The target is an HTH LytTR-type domain-containing protein from Bacteroidales.

Target sequence: MSDFLIISTSTDLVRIAQDRIIYISSDGNYSTLILADGEARLVTYQLGQIEKLIAEQLGNSSGKAFIRIGKQLIINRKYIYYINLPKQQLILSDNSSNKYTVSPSREALKQLKELVESERE

Starting minibinder sequence: QSYRQQAREYRKIARHIIRRRRRRYYRRYKKNGKGKLRKFLALEREFLEALAAFEKNLSQETFRKLQQAFHRYIAQ

In silico complex, binder last:
Amino acid sequence: MSDFLIISTSTDLVRIAQDRIIYISSDGNYSTLILADGEARLVTYQLGQIEKLIAEQLGNSSGKAFIRIGKQLIINRKYIYYINLPKQQLILSDNSSNKYTVSPSREALKQLKELVESERE
Amino acid sequence: QSYRQQAREYRKIARHIIRRRRRRYYRRYKKNGKGKLRKFLALEREFLEALAAFEKNLSQETFRKLQQAFHRYIAQ
């Protein structure tokens, strides 16, 4: 079942299927949604506001489908493809096999790797 | 969404984030980390050049190059 994230401002509304969101990058005041198939969308929400919208609209799913990484990133756990701690490398892969590389802190990646490992069990 | 709509969205993104990110990187790395600052500015230039190329020629190839350049830039 596909759930939608709705981001509404005084001037517009963005309605995005959850599984189209690969990750979200913030520059402090605004956030950019990195979407499947190379699409991108700027929203006038801070990353913490988007976290709140996700929690409110997509429910209390235990999976935490979207994981906050540091101050600047929210990633979709569904698309995690590769983690390398020494290189500080996280690679996400969408359904079309496009690859998206980000470089969070080693500590954030270690916590992410442990989270992913615990869910397999 | 048509390529023309994507070009407008990417230009909007650029207008909103380029100066803020540039200012932040200068503040963070000007005194220490000039190599990181130089890399960031090179990626910014590549993104803006790919965007201009896509705006001039709305095609799958120029869109793919824009996506790649933007992704490398925003990942910093």

Every structure and every verdict on binding here comes from computation, and none from experiment.

We begin in the binder's first helix, with phenylalanine in place of Glu9, and computed binding goes down sharply. The glutamate lies against the target's Arg41, forms a salt bridge with it and hydrogen-bonds to the backbone of Leu42. An aromatic ring can supply neither polar link, which may be why the binder no longer finds a reliable placement.

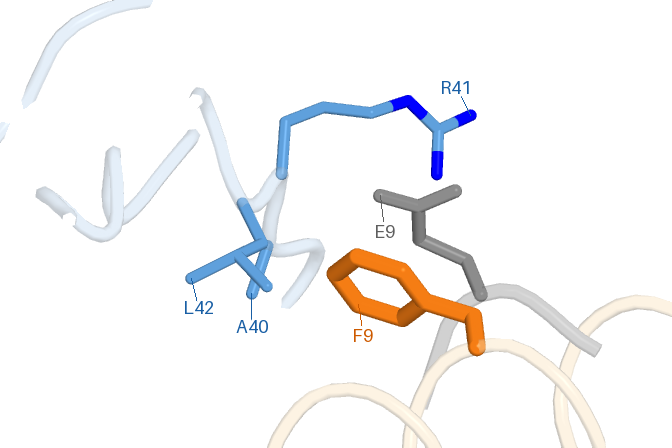
Phenylalanine in place of Glu9 near the target's Ala40, Arg41 and Leu42, with the old side chain gray, the new one orange and target residues blue. Here and below, any dashes link polar atoms that lie close in one sampled model; the discussion ignores those that don't recur across predictions.

Further along that helix, valine in place of Arg21 makes a poorer predicted binder. The arginine only grazes the target's Asp27, and valine has no lasting contact at all. Losing a positive charge near that aspartate may matter, as may valine's weak liking for helices.

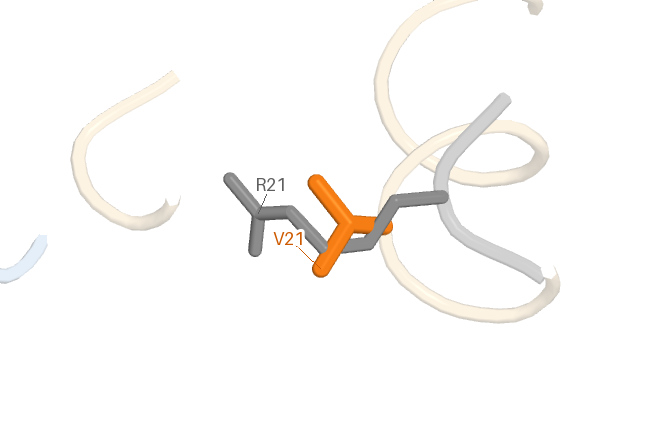
Valine in place of Arg21, with the old binder laid onto the new pose and no target residue close enough to draw.

With leucine in place of Glu9, computed binding falls steeply. Leucine suits a helix, but it cannot pair with the charge of the target's Arg41, and the modelled complex becomes uncertain.

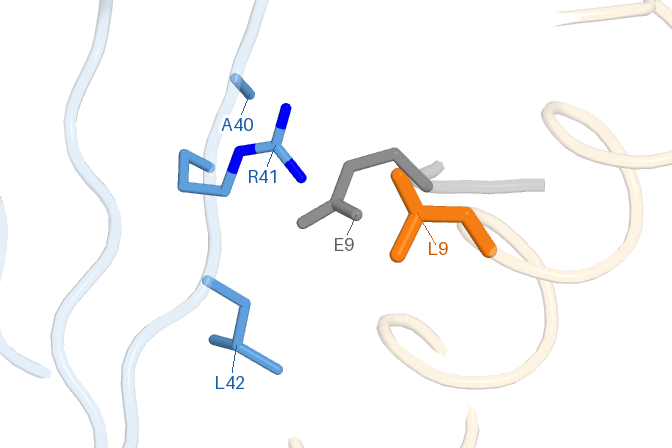
Leucine in place of Glu9, beside the target's Ala40, Arg41 and Leu42.

In the binder's third helix, asparagine in place of Phe70 gives a much poorer predicted binder. The ring covers Thr32, Ile34 and Ala40, a largely nonpolar patch on the target's strands. A small polar amide probably leaves that patch bare, and no dependable binding arrangement emerges.

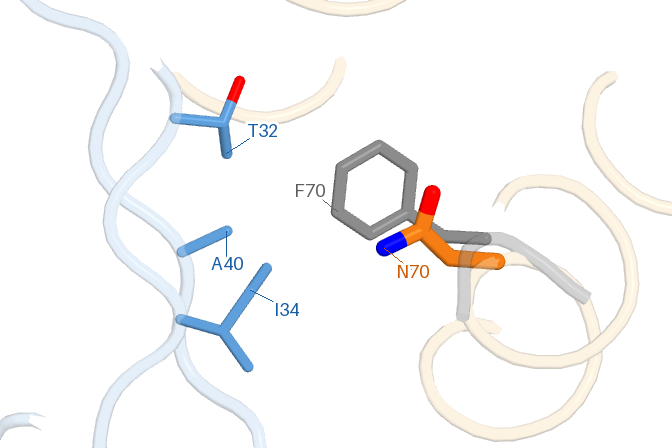
Asparagine in place of Phe70, with the target's Thr32, Ile34 and Ala40.

The next round combines tyrosine in place of Gln1, glycine in place of Phe63 and arginine in place of Ile74. Computed binding drops a long way, and the binder's position becomes unclear. All three original residues touch the target only lightly. Glycine could loosen the third helix, and arginine brings a charge toward the target's nonpolar Ile34, but we cannot single out a cause.

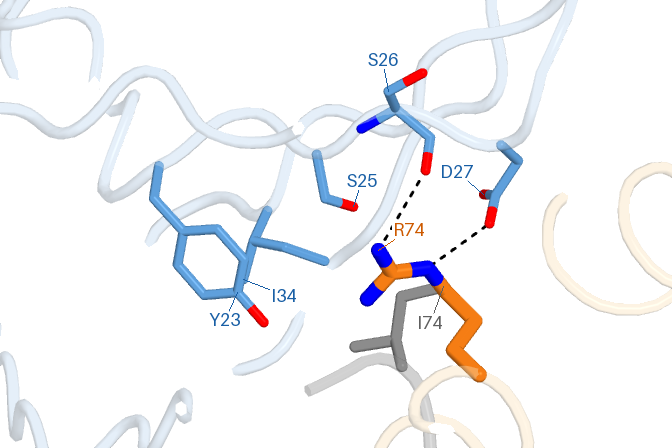
Arginine in place of Ile74, with the target's Tyr23, Ser25, Ser26, Asp27 and Ile34.

Tyrosine in place of Phe70 yields a poorer predicted binder. The new ring keeps the target's Ile34 but loses Thr32 and Ala40, and the binder's Ile13 also comes away from Ala40. The added hydroxyl seems to fit badly in this nonpolar spot.

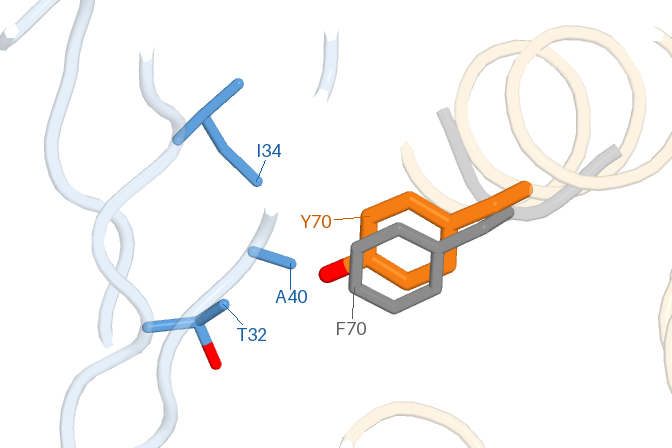
Tyrosine in place of Phe70, with the target's Thr32, Ile34 and Ala40.

Now we take tyrosine in place of Gln1 alone, and computed binding is essentially unchanged. Either residue, at the tip of the chain, just brushes the target's Glu39 and Arg41. The earlier triple swap therefore probably suffered from its changes in the third helix.

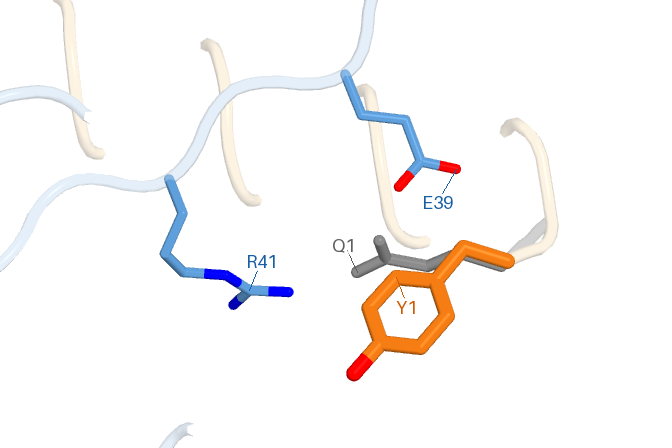
Tyrosine in place of Gln1, near the target's Glu39 and Arg41.

Back in the first helix, leucine in place of Ile17 raises computed binding. Both side chains rest against the target's Asp27, so the differences lie nearby. The binder's Arg20 gains a salt bridge to Asp27 and its Ile13 meets the target's Arg41, although its Lys12 also nears that like-charged arginine. Leucine branches further from the backbone and may let the helix settle more comfortably. This becomes the working design.

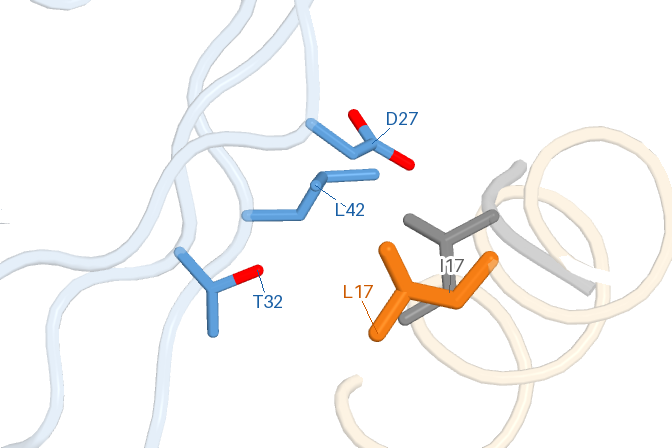
Leucine in place of Ile17, with the target's Asp27, Thr32 and Leu42.

Alanine in place of Glu9 sends computed binding far down, leaving no trustworthy placement. Since a small nonpolar residue fares as badly as the large ones, the likely problem is the loss of glutamate's polar links, including its bridge to the target's Arg41.

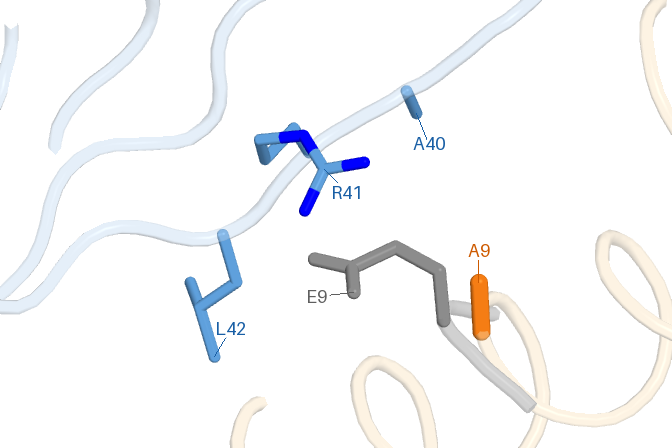
Alanine in place of Glu9, beside the target's Ala40, Arg41 and Leu42.

We next put lysine in place of Gln6, threonine in place of Glu44 and threonine in place of Ser59, and get a better predicted binder. In the first helix, Lys6 turns a simple contact with the target's Glu39 into a salt bridge. Positions 44, in the second helix, and 59, in a loop, stay clear of the target. The binder's Leu17 also gains Tyr30 and Leu42, and its Arg21 bridges to Asp27, while its Ile13 loses Arg41 and Leu42. The lysine is a plausible contributor, but it is never tested alone. All three swaps join the working design.

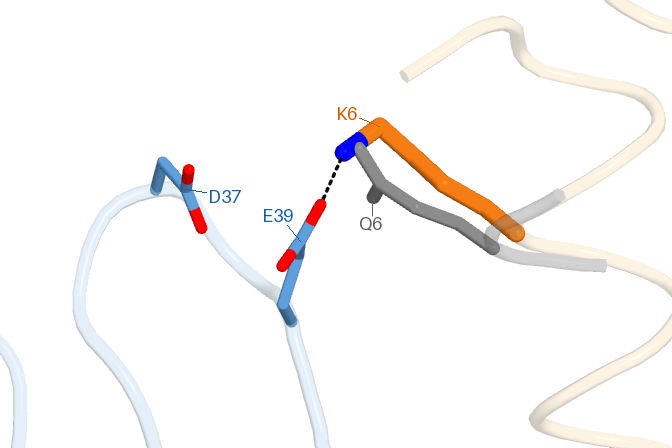
Lysine in place of Gln6, with the target's Asp37 and Glu39.

Computed binding goes up with arginine in place of Gln67, in the third helix. The longer side chain keeps the contact with the target's Gly38 and adds a hydrogen bond to Asn98. That extra reach probably explains the gain, and the working design takes on the arginine.

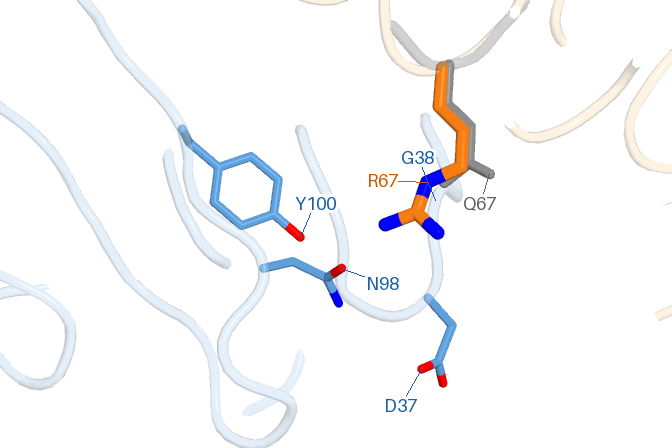
Arginine in place of Gln67, with the target's Asp37, Gly38, Asn98 and Tyr100.

Together, asparagine in place of Glu9, arginine in place of Glu49 and tyrosine in place of Phe63 lower computed binding. Asn9 trades the salt bridge with the target's Arg41 for a hydrogen bond to the backbone of Ala40. Tyr63 gives up phenylalanine's contact with Gly38, and position 49, in the second helix, remains off the interface. The binder's Arg67 shifts from Asn98 to the backbone of Asp37, and its His71 gains contacts. With so much moving, no one swap can take the blame.

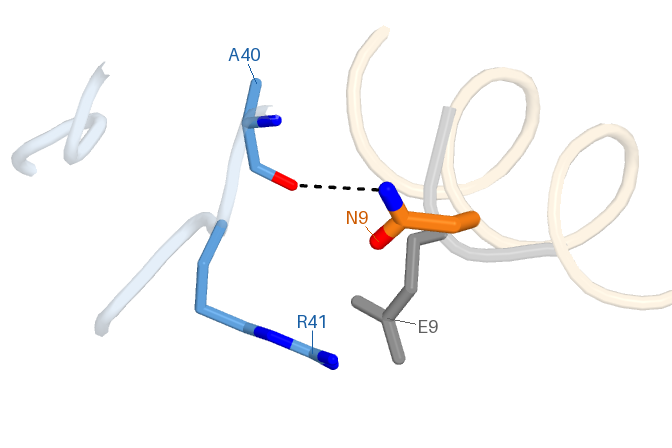
Asparagine in place of Glu9, beside the target's Ala40 and Arg41.

Near the end of the third helix, methionine in place of Ile74 makes a poorer predicted binder. Isoleucine by now sits against the target's Ile34, whereas flexible methionine only skims Tyr23, Ser25 and Ile34. Some contacts appear elsewhere, but the binder's Leu17 loses Tyr30 and Leu42. The compact, branched side chain seems to seat the binder better.

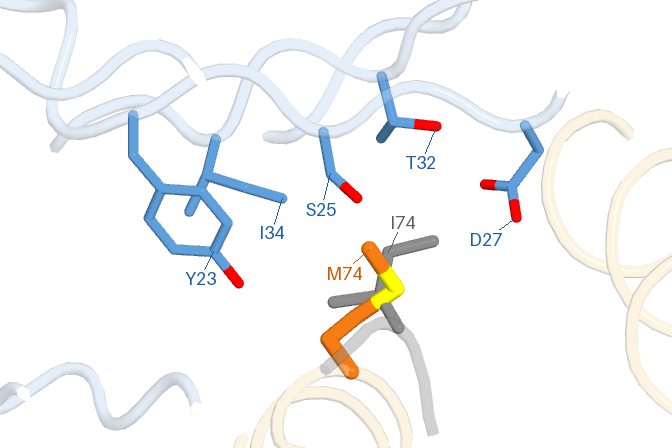
Methionine in place of Ile74, with the target's Tyr23, Ser25, Asp27, Thr32 and Ile34.

When we try histidine in place of Arg20, computed binding goes down. In the working design, this first-helix arginine lies against the target's Tyr30. The shorter, mostly neutral histidine hardly reaches Tyr30 or Asp27, suggesting that length and perhaps charge count here. The binder's Arg67 also loses its bond to Asn98.

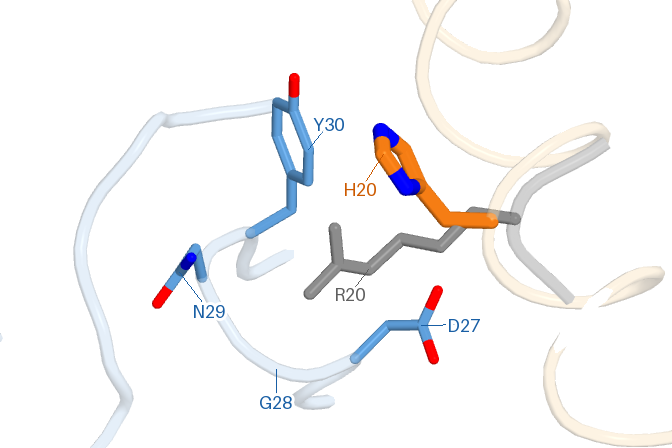
Histidine in place of Arg20, with the target's Asp27, Gly28, Asn29 and Tyr30.

Histidine in place of Tyr10, arginine in place of Lys12 and alanine in place of Arg21, all in the first helix, produce a far poorer predicted binder. His10 loses tyrosine's hydrogen bond to the target's Gly38 backbone and its firm contact with Ala40. Arg12 gains a bond to the Leu42 backbone but brings its positive charge close to Arg41. Ala21 cannot bridge to Asp27, and the binder's Arg24 loses its own bridge there. Any of these could contribute.

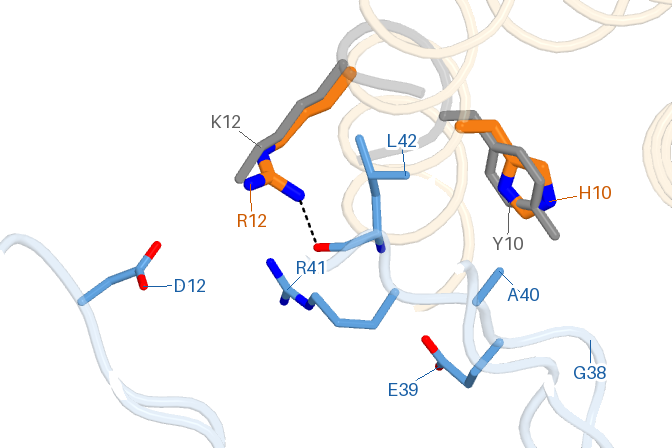
Histidine in place of Tyr10 and arginine in place of Lys12, with the target's Asp12 and its stretch from Gly38 to Leu42.

Glutamate in place of the binder's Lys39 leaves computed binding about level. Neither side chain engages the target from this second-helix position, which probably explains why reversing the charge matters so little. The working design keeps its lysine.

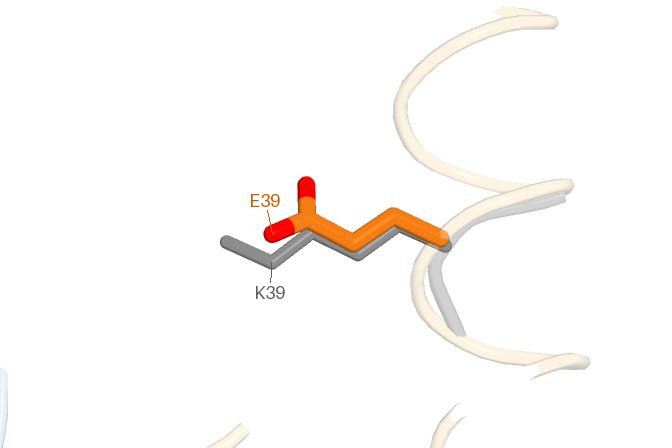
Glutamate in place of the binder's Lys39, with no target residue close enough to draw.

On its own, asparagine in place of Glu9 gives a poorer predicted binder. The short, neutral amide only grazes the target's Arg41, so the salt bridge is gone, and the binder's Leu17 slips off Tyr30. This swap could thus account for the decline in the earlier trio containing it. The drop is milder than with nonpolar replacements, though those were made in earlier working designs.

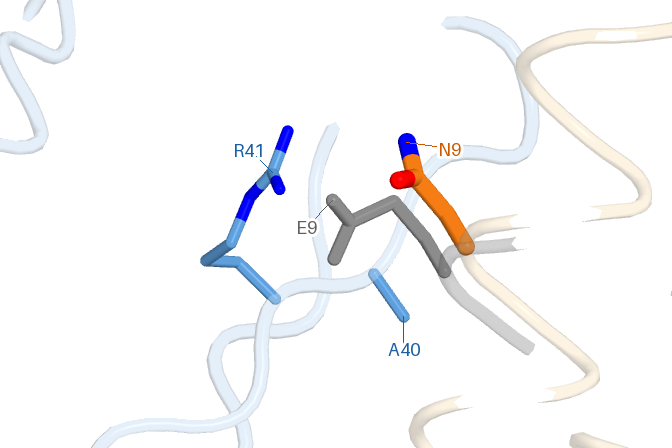
Asparagine alone in place of Glu9, beside the target's Ala40 and Arg41.

The best design overall carries Lys6, Leu17, Thr44, Thr59 and Arg67. It is a far better predicted binder than the starting design, and its interface is modelled with confidence.

Final sequence: QSYRQKAREYRKIARHLIRRRRRRYYRRYKKNGKGKLRKFLALTREFLEALAAFEKNLTQETFRKLRQAFHRYIAQ

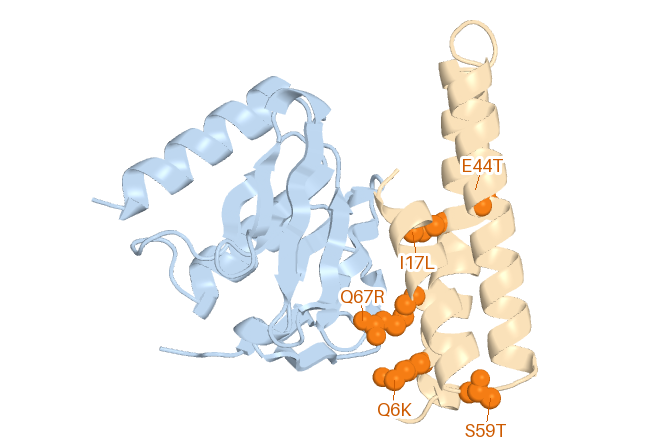
The whole final complex, with the target pale blue, the binder pale orange and the side chains that differ from the start as orange spheres.

So what does this target want? The predictions favor a binder whose first and third helices cover a nonpolar patch and match the charges around it. The clearest preferences are glutamate at binder position 9, facing the target's Arg41, and phenylalanine at 70, over Ile34 and Ala40. Leucine at 17 and isoleucine at 74 extend the nonpolar contact. Long, positive side chains suit the edges: arginine at 20 against Tyr30, at 21 by Asp27 and at 67 reaching Asn98.

The binder's Lys6 pairs with Glu39, and its Tyr10 and Phe63 meet Gly38, though these are changed only alongside other swaps. Its Ile13, His16, Arg24 and His71 also make contact but remain untested, while positions 1 and 39 tolerate the swaps tried. The predictions argue against removing the acid at 9, adding polarity at 70, putting methionine at 74 or shortening the arginines at 20 and 21.